# Nanobody edits at the surface of a GatB/YqeY domain

The surface this nanobody covers is built from helices and a neighbouring stretch of loop and strand. Along the helices, small hydrophobic patches lie between charged side chains, while the strand offers backbone groups for hydrogen bonding. The target is a GatB/YqeY domain-containing protein from Alphaproteobacteria, and the sequence may represent just one domain of it.

Target sequence: MPEHHPEPDHAGQMKARMRLDLKEAMKGKRAEEITVLRVLLAAIDNAEAPDIGSAPLQVAGLSNEVERLALSPEKLRAILAAEIADREQAAAQFAPLGQGERAEALLREAEIVRRYCGG

Starting nanobody (VHH): EVQLVESGGGVVQPGGSLRLSCAASGFDFDFYGMYWYRQAAGIERELIASINILGSPKYVDSVKGRFTISRDNSENTMYLQMNSLRAEDTGLYYCARRDYEDDGSGYVYVYWGQGTLVTVSS

Every structure and every effect described here comes from computed predictions, not from measurement. Numbering runs sequentially along each chain and follows no antibody scheme. Each mutant is made from the template, meaning the best design so far, and edits always refer to binder residues.

## 1. Y32S, R98K and Y107R

In the starting template, Y32 in CDR1 rests against target R19. In CDR3, R98 forms a salt bridge with target E67, and Y107 lies along target V66, E67 and R68, hydrogen bonding to the last. If we introduce Y32S, R98K and Y107R, what we see is looser predicted binding.

The mutant has no reliable pose, so its contacts are unknown. Serine may be too small to cover R19, and arginine at 107 may be repelled by target R68, but the edits cannot be separated. The template stays.

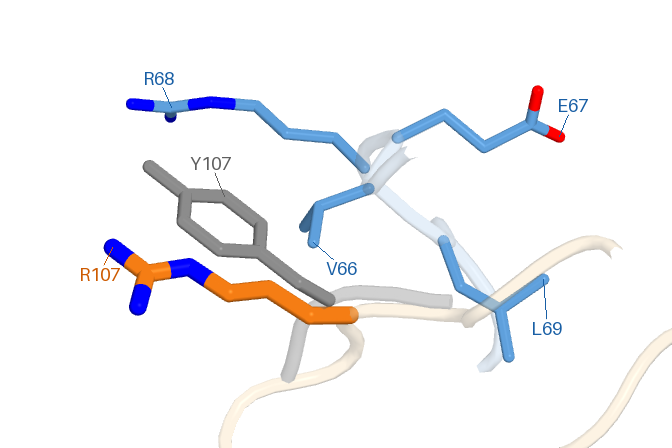
Y107R near target V66, E67 and R68, with the mutant laid onto the template's pose, the old side chain gray, the new one orange and target residues blue. Each close-up shows one of several predicted models, with close polar atoms joined by dashes; some don't hold up in repeat predictions, and the text doesn't count them.

## 2. I53F and Y111F

I53 in CDR2 nestles against target R38 and L41, and its backbone hydrogen bonds to R38. Y111 in CDR3 only grazes target N64. If I53F and Y111F are applied to the binder, binding is predicted to go down.

This mutant cannot be placed with confidence, and neither edit is kept. Position 53 has more contact to lose, so one plausible reading is that a rigid phenyl ring fits poorly where isoleucine sat.

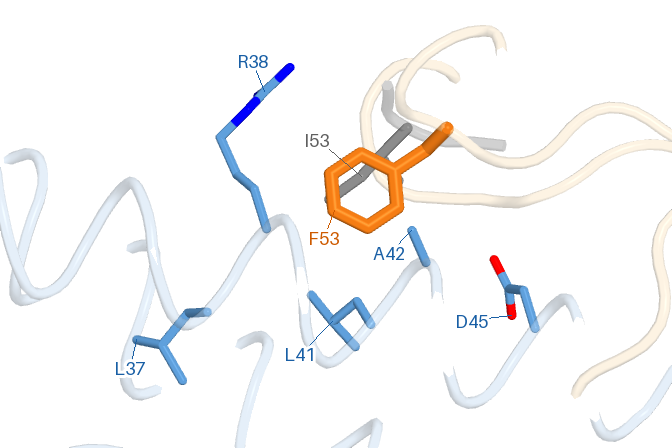
I53F beside target R38, L41 and A42.

## 3. F31E and Y100L

F31 in CDR1 covers target R19, L22, K23 and M26, with a backbone hydrogen bond to R19. Y100 in CDR3 lies over target A11, G12 and E48 and hydrogen bonds to E48. The prediction flags F31E with Y100L as a possible affinity loss.

No dependable complex emerges, and the template is unchanged. Glutamate is probably costly to bury against leucine and methionine, while leucine at 100 has neither a flat ring nor a side-chain hydrogen bond donor.

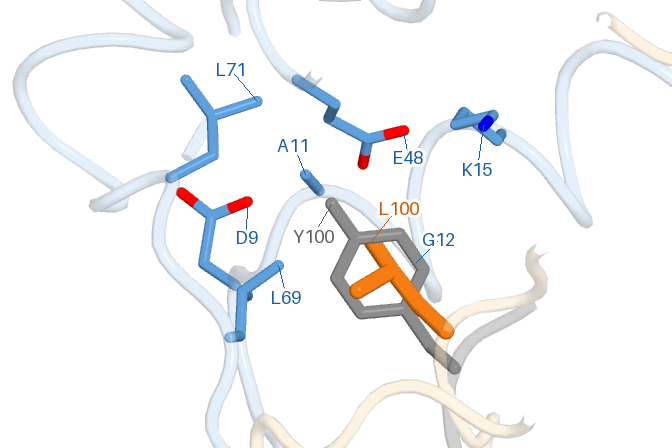
Y100L among target A11, G12, K15 and E48.

## 4. R98Y and Y100Q

Both positions are in CDR3, where R98 pairs with target E67 and Y100 reaches target A11, G12 and E48. If the binder takes on R98Y and Y100Q, its modelled engagement with the target is impaired.

With the pose uncertain, we can only reason from chemistry. Tyrosine cannot replace the charge in a salt bridge, and glutamine can hydrogen bond but offers less flat surface than a ring. Both edits are dropped.

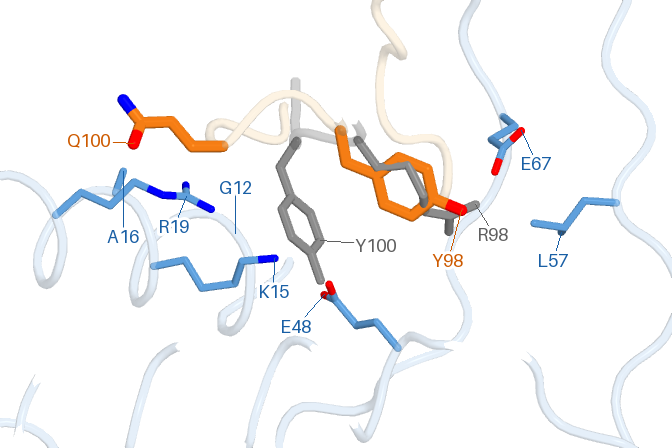
Y100Q and R98Y laid onto the template's pose, with target G12, K15, E48 and E67.

## 5. D28I and L54V

D28 in CDR1 makes a salt bridge with target K23, and L54 in CDR2 sits against target R38, V39 and A42. Judged against the template, the D28I and L54V mutant's predicted hold on the target is looser.

Its placement is unresolved. Isoleucine cannot pair with the lysine's charge, and valine, a carbon shorter than leucine, may not span the helical patch. We keep the template.

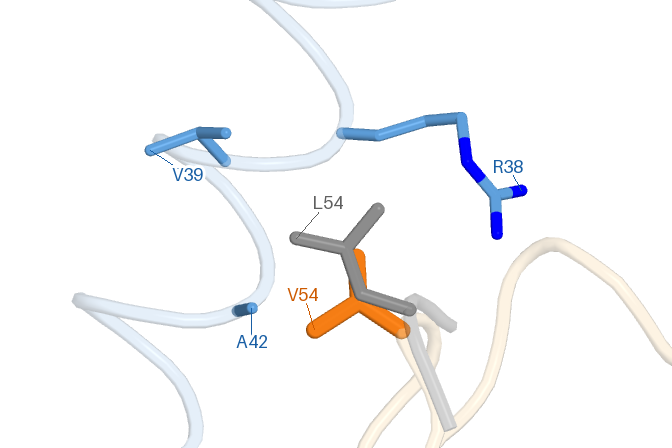
L54V facing target R38, V39 and A42.

## 6. Y100W and V108L

Y100 meets target A11, G12 and E48. V108, also in CDR3, touches target E67 and L69 and shares a backbone hydrogen bond with E67. When you put Y100W and V108L into the binder, predicted affinity for the target roughly holds.

The pose shifts. W100 contacts target G12 and A70 and still hydrogen bonds to E48, while L108 touches target V66 and lacks the backbone bond. Binder D99 gains a salt bridge with target K15, and binder I53 and V60 pick up target A42 and I52, respectively. In exchange, binder K58 leaves target A49, and binder Y109 and V110 lose hydrogen bonds to target N64.

Tryptophan may be tolerated because, like tyrosine, it combines a ring with a hydrogen bond donor. Gains and losses appear to cancel, and the template stays.

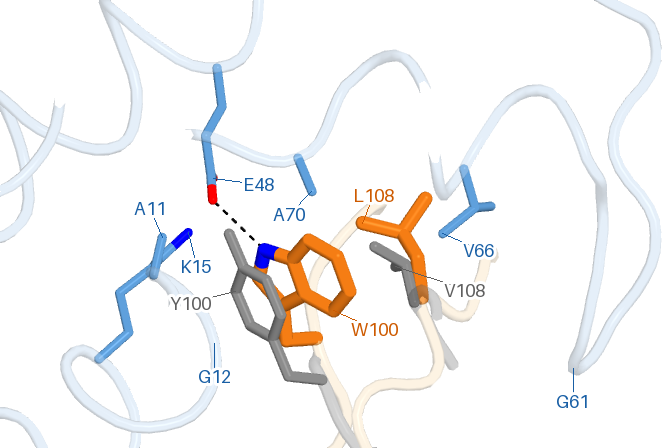
Y100W and V108L with target G12, E48, V66 and A70.

## 7. L54Y and Y100N

L54 occupies the patch formed by target R38, V39 and A42, and Y100 the site at target A11, G12 and E48. If we introduce L54Y and Y100N, we can expect looser binding.

There is no trustworthy pose to inspect. Tyrosine may be too bulky at 54, and asparagine may be too short to cover the site at 100. Neither is carried forward.

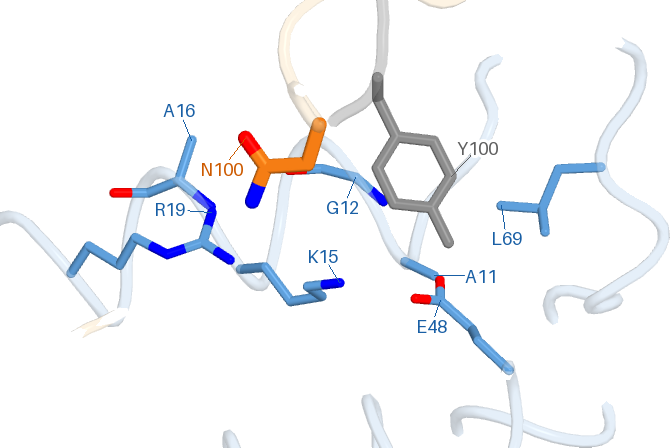
Y100N laid onto the template's pose, near target A11, G12 and E48.

## 8. L54R and K58R

In CDR2, L54 leans on target R38, V39 and A42, and K58 on target N46 and A49. If L54R and K58R are applied, computed binding goes down.

The mutant's position on the target is unclear, and the template stands. K58R preserves charge, whereas L54R brings a positive charge to a largely nonpolar spot beside target R38. That makes L54R the likelier cause, though it is not tested alone.

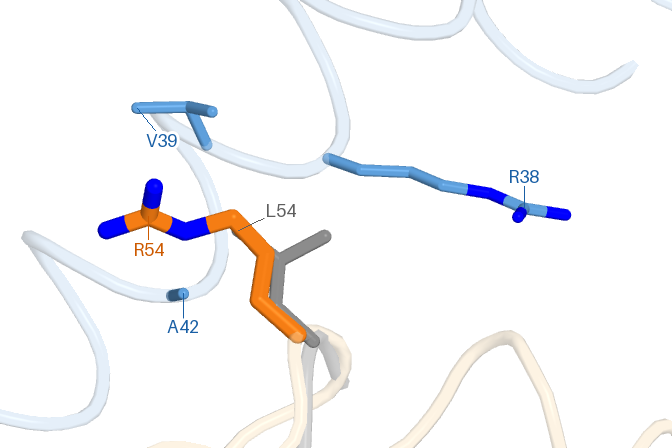
L54R next to target R38, V39 and A42.

## 9. D28F, G33N and Y100N

In CDR1, D28 pairs with target K23 and the backbone of G33 hydrogen bonds to target D45. Y100 covers target A11, G12 and E48. The computed flag on D28F, G33N and Y100N is a possible affinity loss.

No convincing pose results, so the edits are set aside. Losing a salt bridge, crowding the space around a glycine and removing the ring at 100 could each contribute.

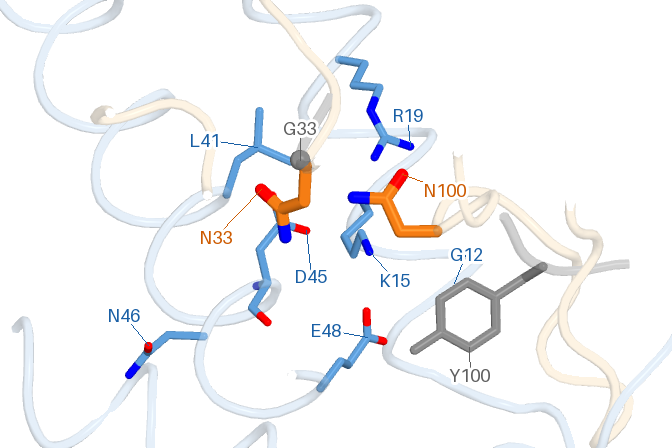
Y100N and G33N laid onto the template's pose, with target G12, K15, D45 and E48.

## 10. F31E and G104Q

F31 lies across target R19, L22, K23 and M26, while G104 in CDR3 just brushes target E7 and Q13. If the binder takes on F31E and G104Q, its engagement is predicted to be impaired.

The new contacts cannot be read reliably, and the template remains. Both mutants containing F31E have now fallen behind with different partner edits. This suggests that the patch, despite its arginine and lysine, prefers a hydrophobic partner, since those long side chains also present hydrocarbon surface.

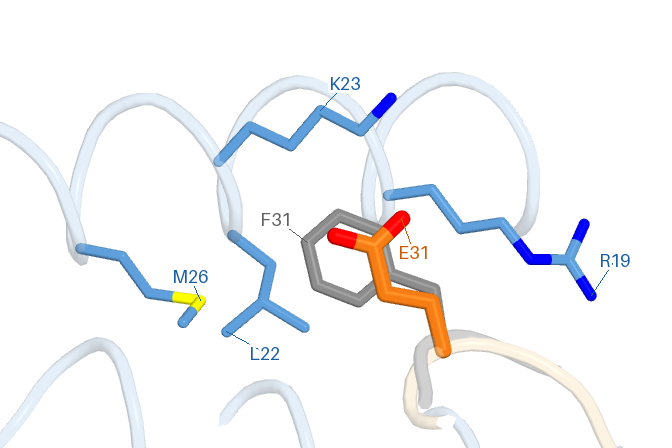
F31E against target R19, L22, K23 and M26.

## 11. Y32H and L54V

Y32 touches target R19, and L54 touches target R38, V39 and A42. Compared with the template, the Y32H and L54V mutant has a looser modelled hold.

Its binding geometry is uncertain, and it is not kept. Histidine may cover less of R19, but L54V is shared with mutant 5, which hints that reach matters at 54.

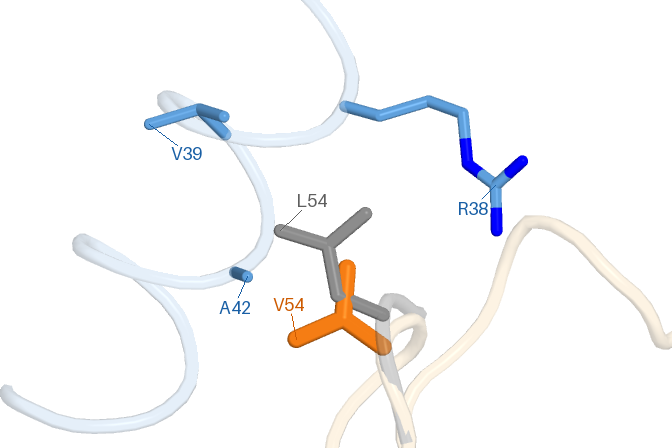
L54V alongside target R38, V39 and A42.

## 12. D30E and Y107E

D30 in CDR1 makes only glancing contact with target R38. Y107 lies along target V66, E67 and R68 and hydrogen bonds to R68. When you put D30E and Y107E into the binder, predicted affinity rises.

E30 now skims target M26, and E107 retains only the contact with target V66. These contacts do not explain the gain, and no salt bridge to target R68 appears. Both edits enter the new template.

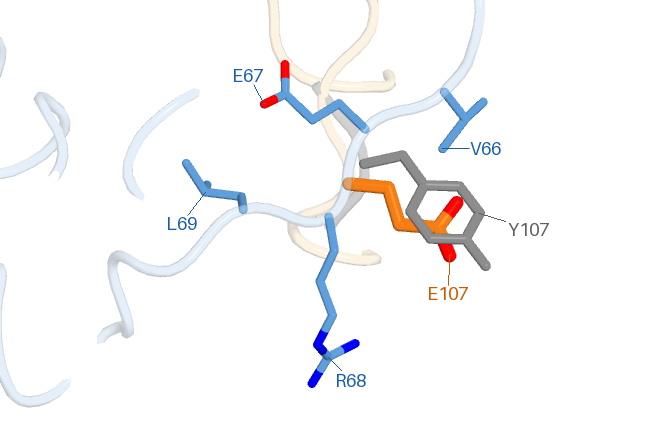
Y107E beside target V66, E67, R68 and L69.

## 13. S50A and Y109V

S50 in CDR2 lightly touches target A49, and Y109 in CDR3 rests on target N64. If we introduce S50A and Y109V, what we see is tighter binding in the prediction.

A50 keeps the same faint contact, V109 has no consistent partner, and binder L47 loses its contact with target P50. Again the contacts offer no explanation. Valine favors an extended backbone and might help shape CDR3, but that is conjecture. This mutant becomes the template.

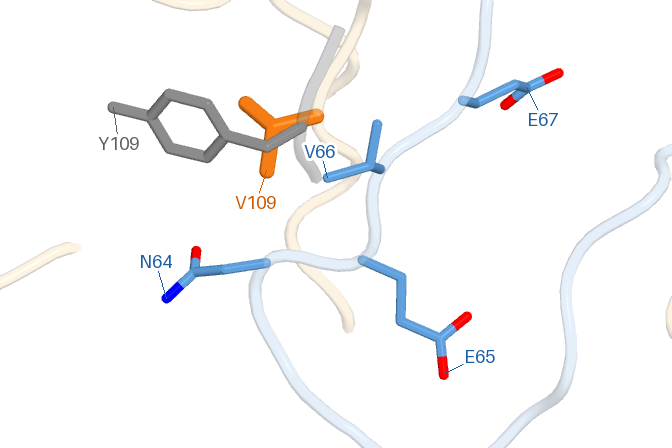
Y109V near target N64, E65, V66 and E67.

## 14. F31D and L54A

F31 still covers target R19, L22, K23 and M26, and L54 covers target R38, V39 and A42. If F31D and L54A are applied to the binder, predicted binding goes down sharply.

No credible pose remains, and both edits are discarded. Aspartate is short and charged, and alanine keeps only a methyl group, so the large drop probably reflects weakening two hydrophobic contacts at once.

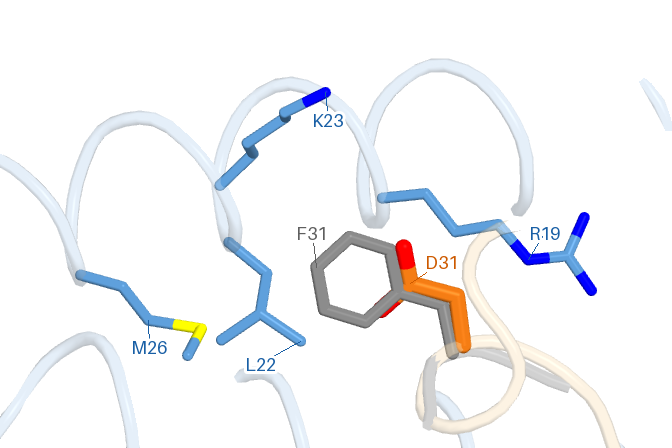
F31D laid onto the template's pose, with target R19, L22, K23 and M26.

## 15. Y100R and Y111T

Y100 sits over target A11, G12 and E48, with its hydrogen bond to E48, while Y111 has no stable contact in this template. The prediction flags Y100R with Y111T as a possible affinity loss.

R100 forms salt bridges with target D9 and E48, touches target A11, G12 and L69, and hydrogen bonds to the L69 backbone. T111 grazes target N64. Binder D102 gains contact with target A16 and the binder's S105 backbone bonds to target R68, while binder N52 leaves target D45.

Added contacts need not mean a better design. Exposed salt bridges often barely repay the cost of shedding water and ordering a flexible side chain, which may be the case here. The template stays.

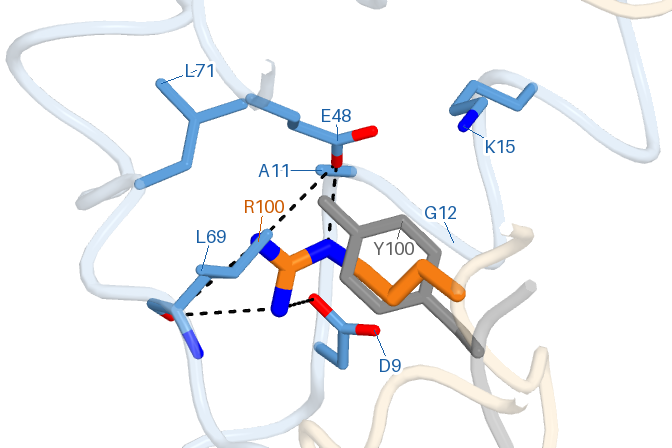
Y100R among target D9, A11, G12, E48 and L69.

## 16. L54V, V108I and V109R

L54 spans target R38, V39 and A42, V108 now touches only target L69, and V109 has no regular partner. If the binder takes on L54V, V108I and V109R, its engagement is expected to be impaired.

V54 keeps target R38 and A42 but misses V39, and binder K58 loses target N46. I108 contacts target E67 and L69, with a backbone hydrogen bond to E67, and R109 meets target N64. The lost V39 contact fits the idea that valine is too short, although the other edits may share the blame. None is kept.

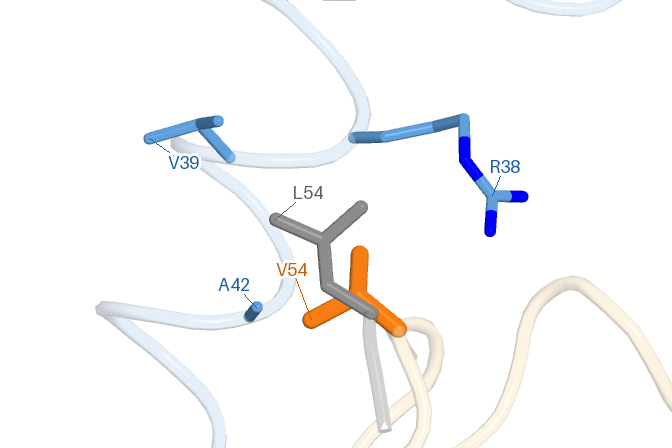
L54V with target R38, V39 and A42.

## 17. G33S, A50S and E107Y

G33 bonds through its backbone to target D45, A50 brushes target A49, and E107 no longer has a lasting contact. Judged against the template, the G33S, A50S and E107Y mutant's predicted hold is firmer.

S33 hydrogen bonds to target D45, S50 skims target I52, and Y107 rests on target V66. The pose shifts, bringing binder Y35, Y37 and E44 against target P50, P56 and A55, respectively. Binder N52 loses target A42 and D45, and binder K58 loses target N46.

Tyrosine rings stack well against prolines, so the new loop contacts may underlie the gain. All three edits are kept, two of them restoring starting residues.

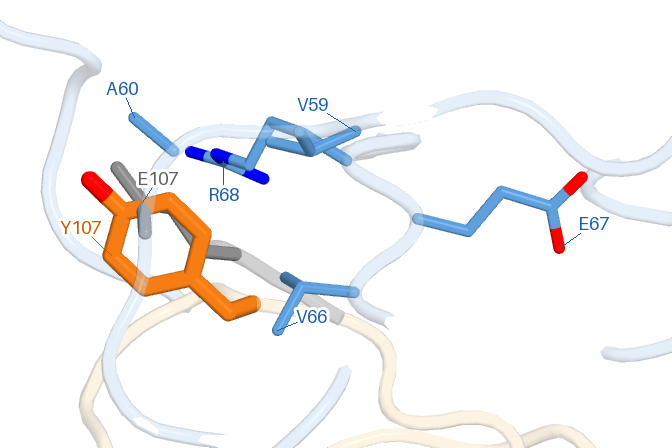
E107Y near target V66, E67 and R68.

## The resulting design

Mutant 17 is the best overall and is predicted to bind far better than the start, with moderate confidence in its modelled interface. Its net edits are D30E, G33S and Y109V, none of which is tested alone.

Final sequence: EVQLVESGGGVVQPGGSLRLSCAASGFDFEFYSMYWYRQAAGIERELIASINILGSPKYVDSVKGRFTISRDNSENTMYLQMNSLRAEDTGLYYCARRDYEDDGSGYVVVYWGQGTLVTVSS

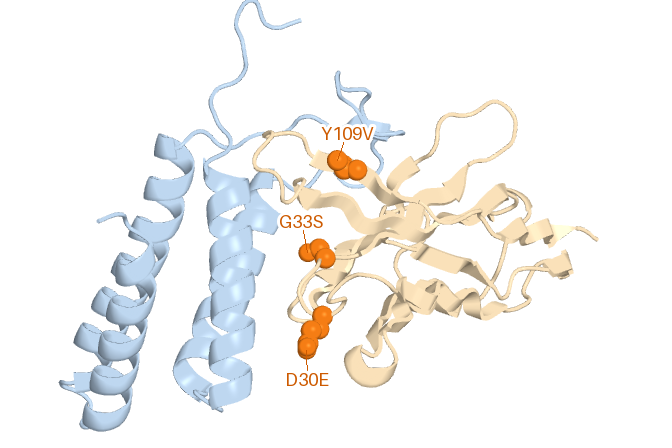
The whole final complex, with the target pale blue, the binder pale orange and side chains that differ from the start as orange spheres.

## What this target wants from a binder

The predictions favor three anchors on the helices, each inferred from mutants with several edits. Binder position 31 suits phenylalanine over target L22 and M26. Position 54 suits leucine across target R38, V39 and A42, with binder I53 beside it on target L41. Position 100 suits an aromatic ring that can hydrogen bond to target E48, either tyrosine or possibly tryptophan.

Around these, the favored design pairs binder D28 with target K23 and binder D99 with target K15 and R19. It rests Y32 on target R19 and offers a small serine at 33 to target D45. Binder Y35 and R98, with framework residues including Y37, L47 and W112, hold the target loop from P50 to P56. Positions 50 and 107 seem more permissive, and 109 does not appear to need a ring.

The predictions argue against acidic residues at 31, against shorter, bulkier or charged replacements for leucine at 54, and against nonaromatic residues at 100, even one that adds salt bridges.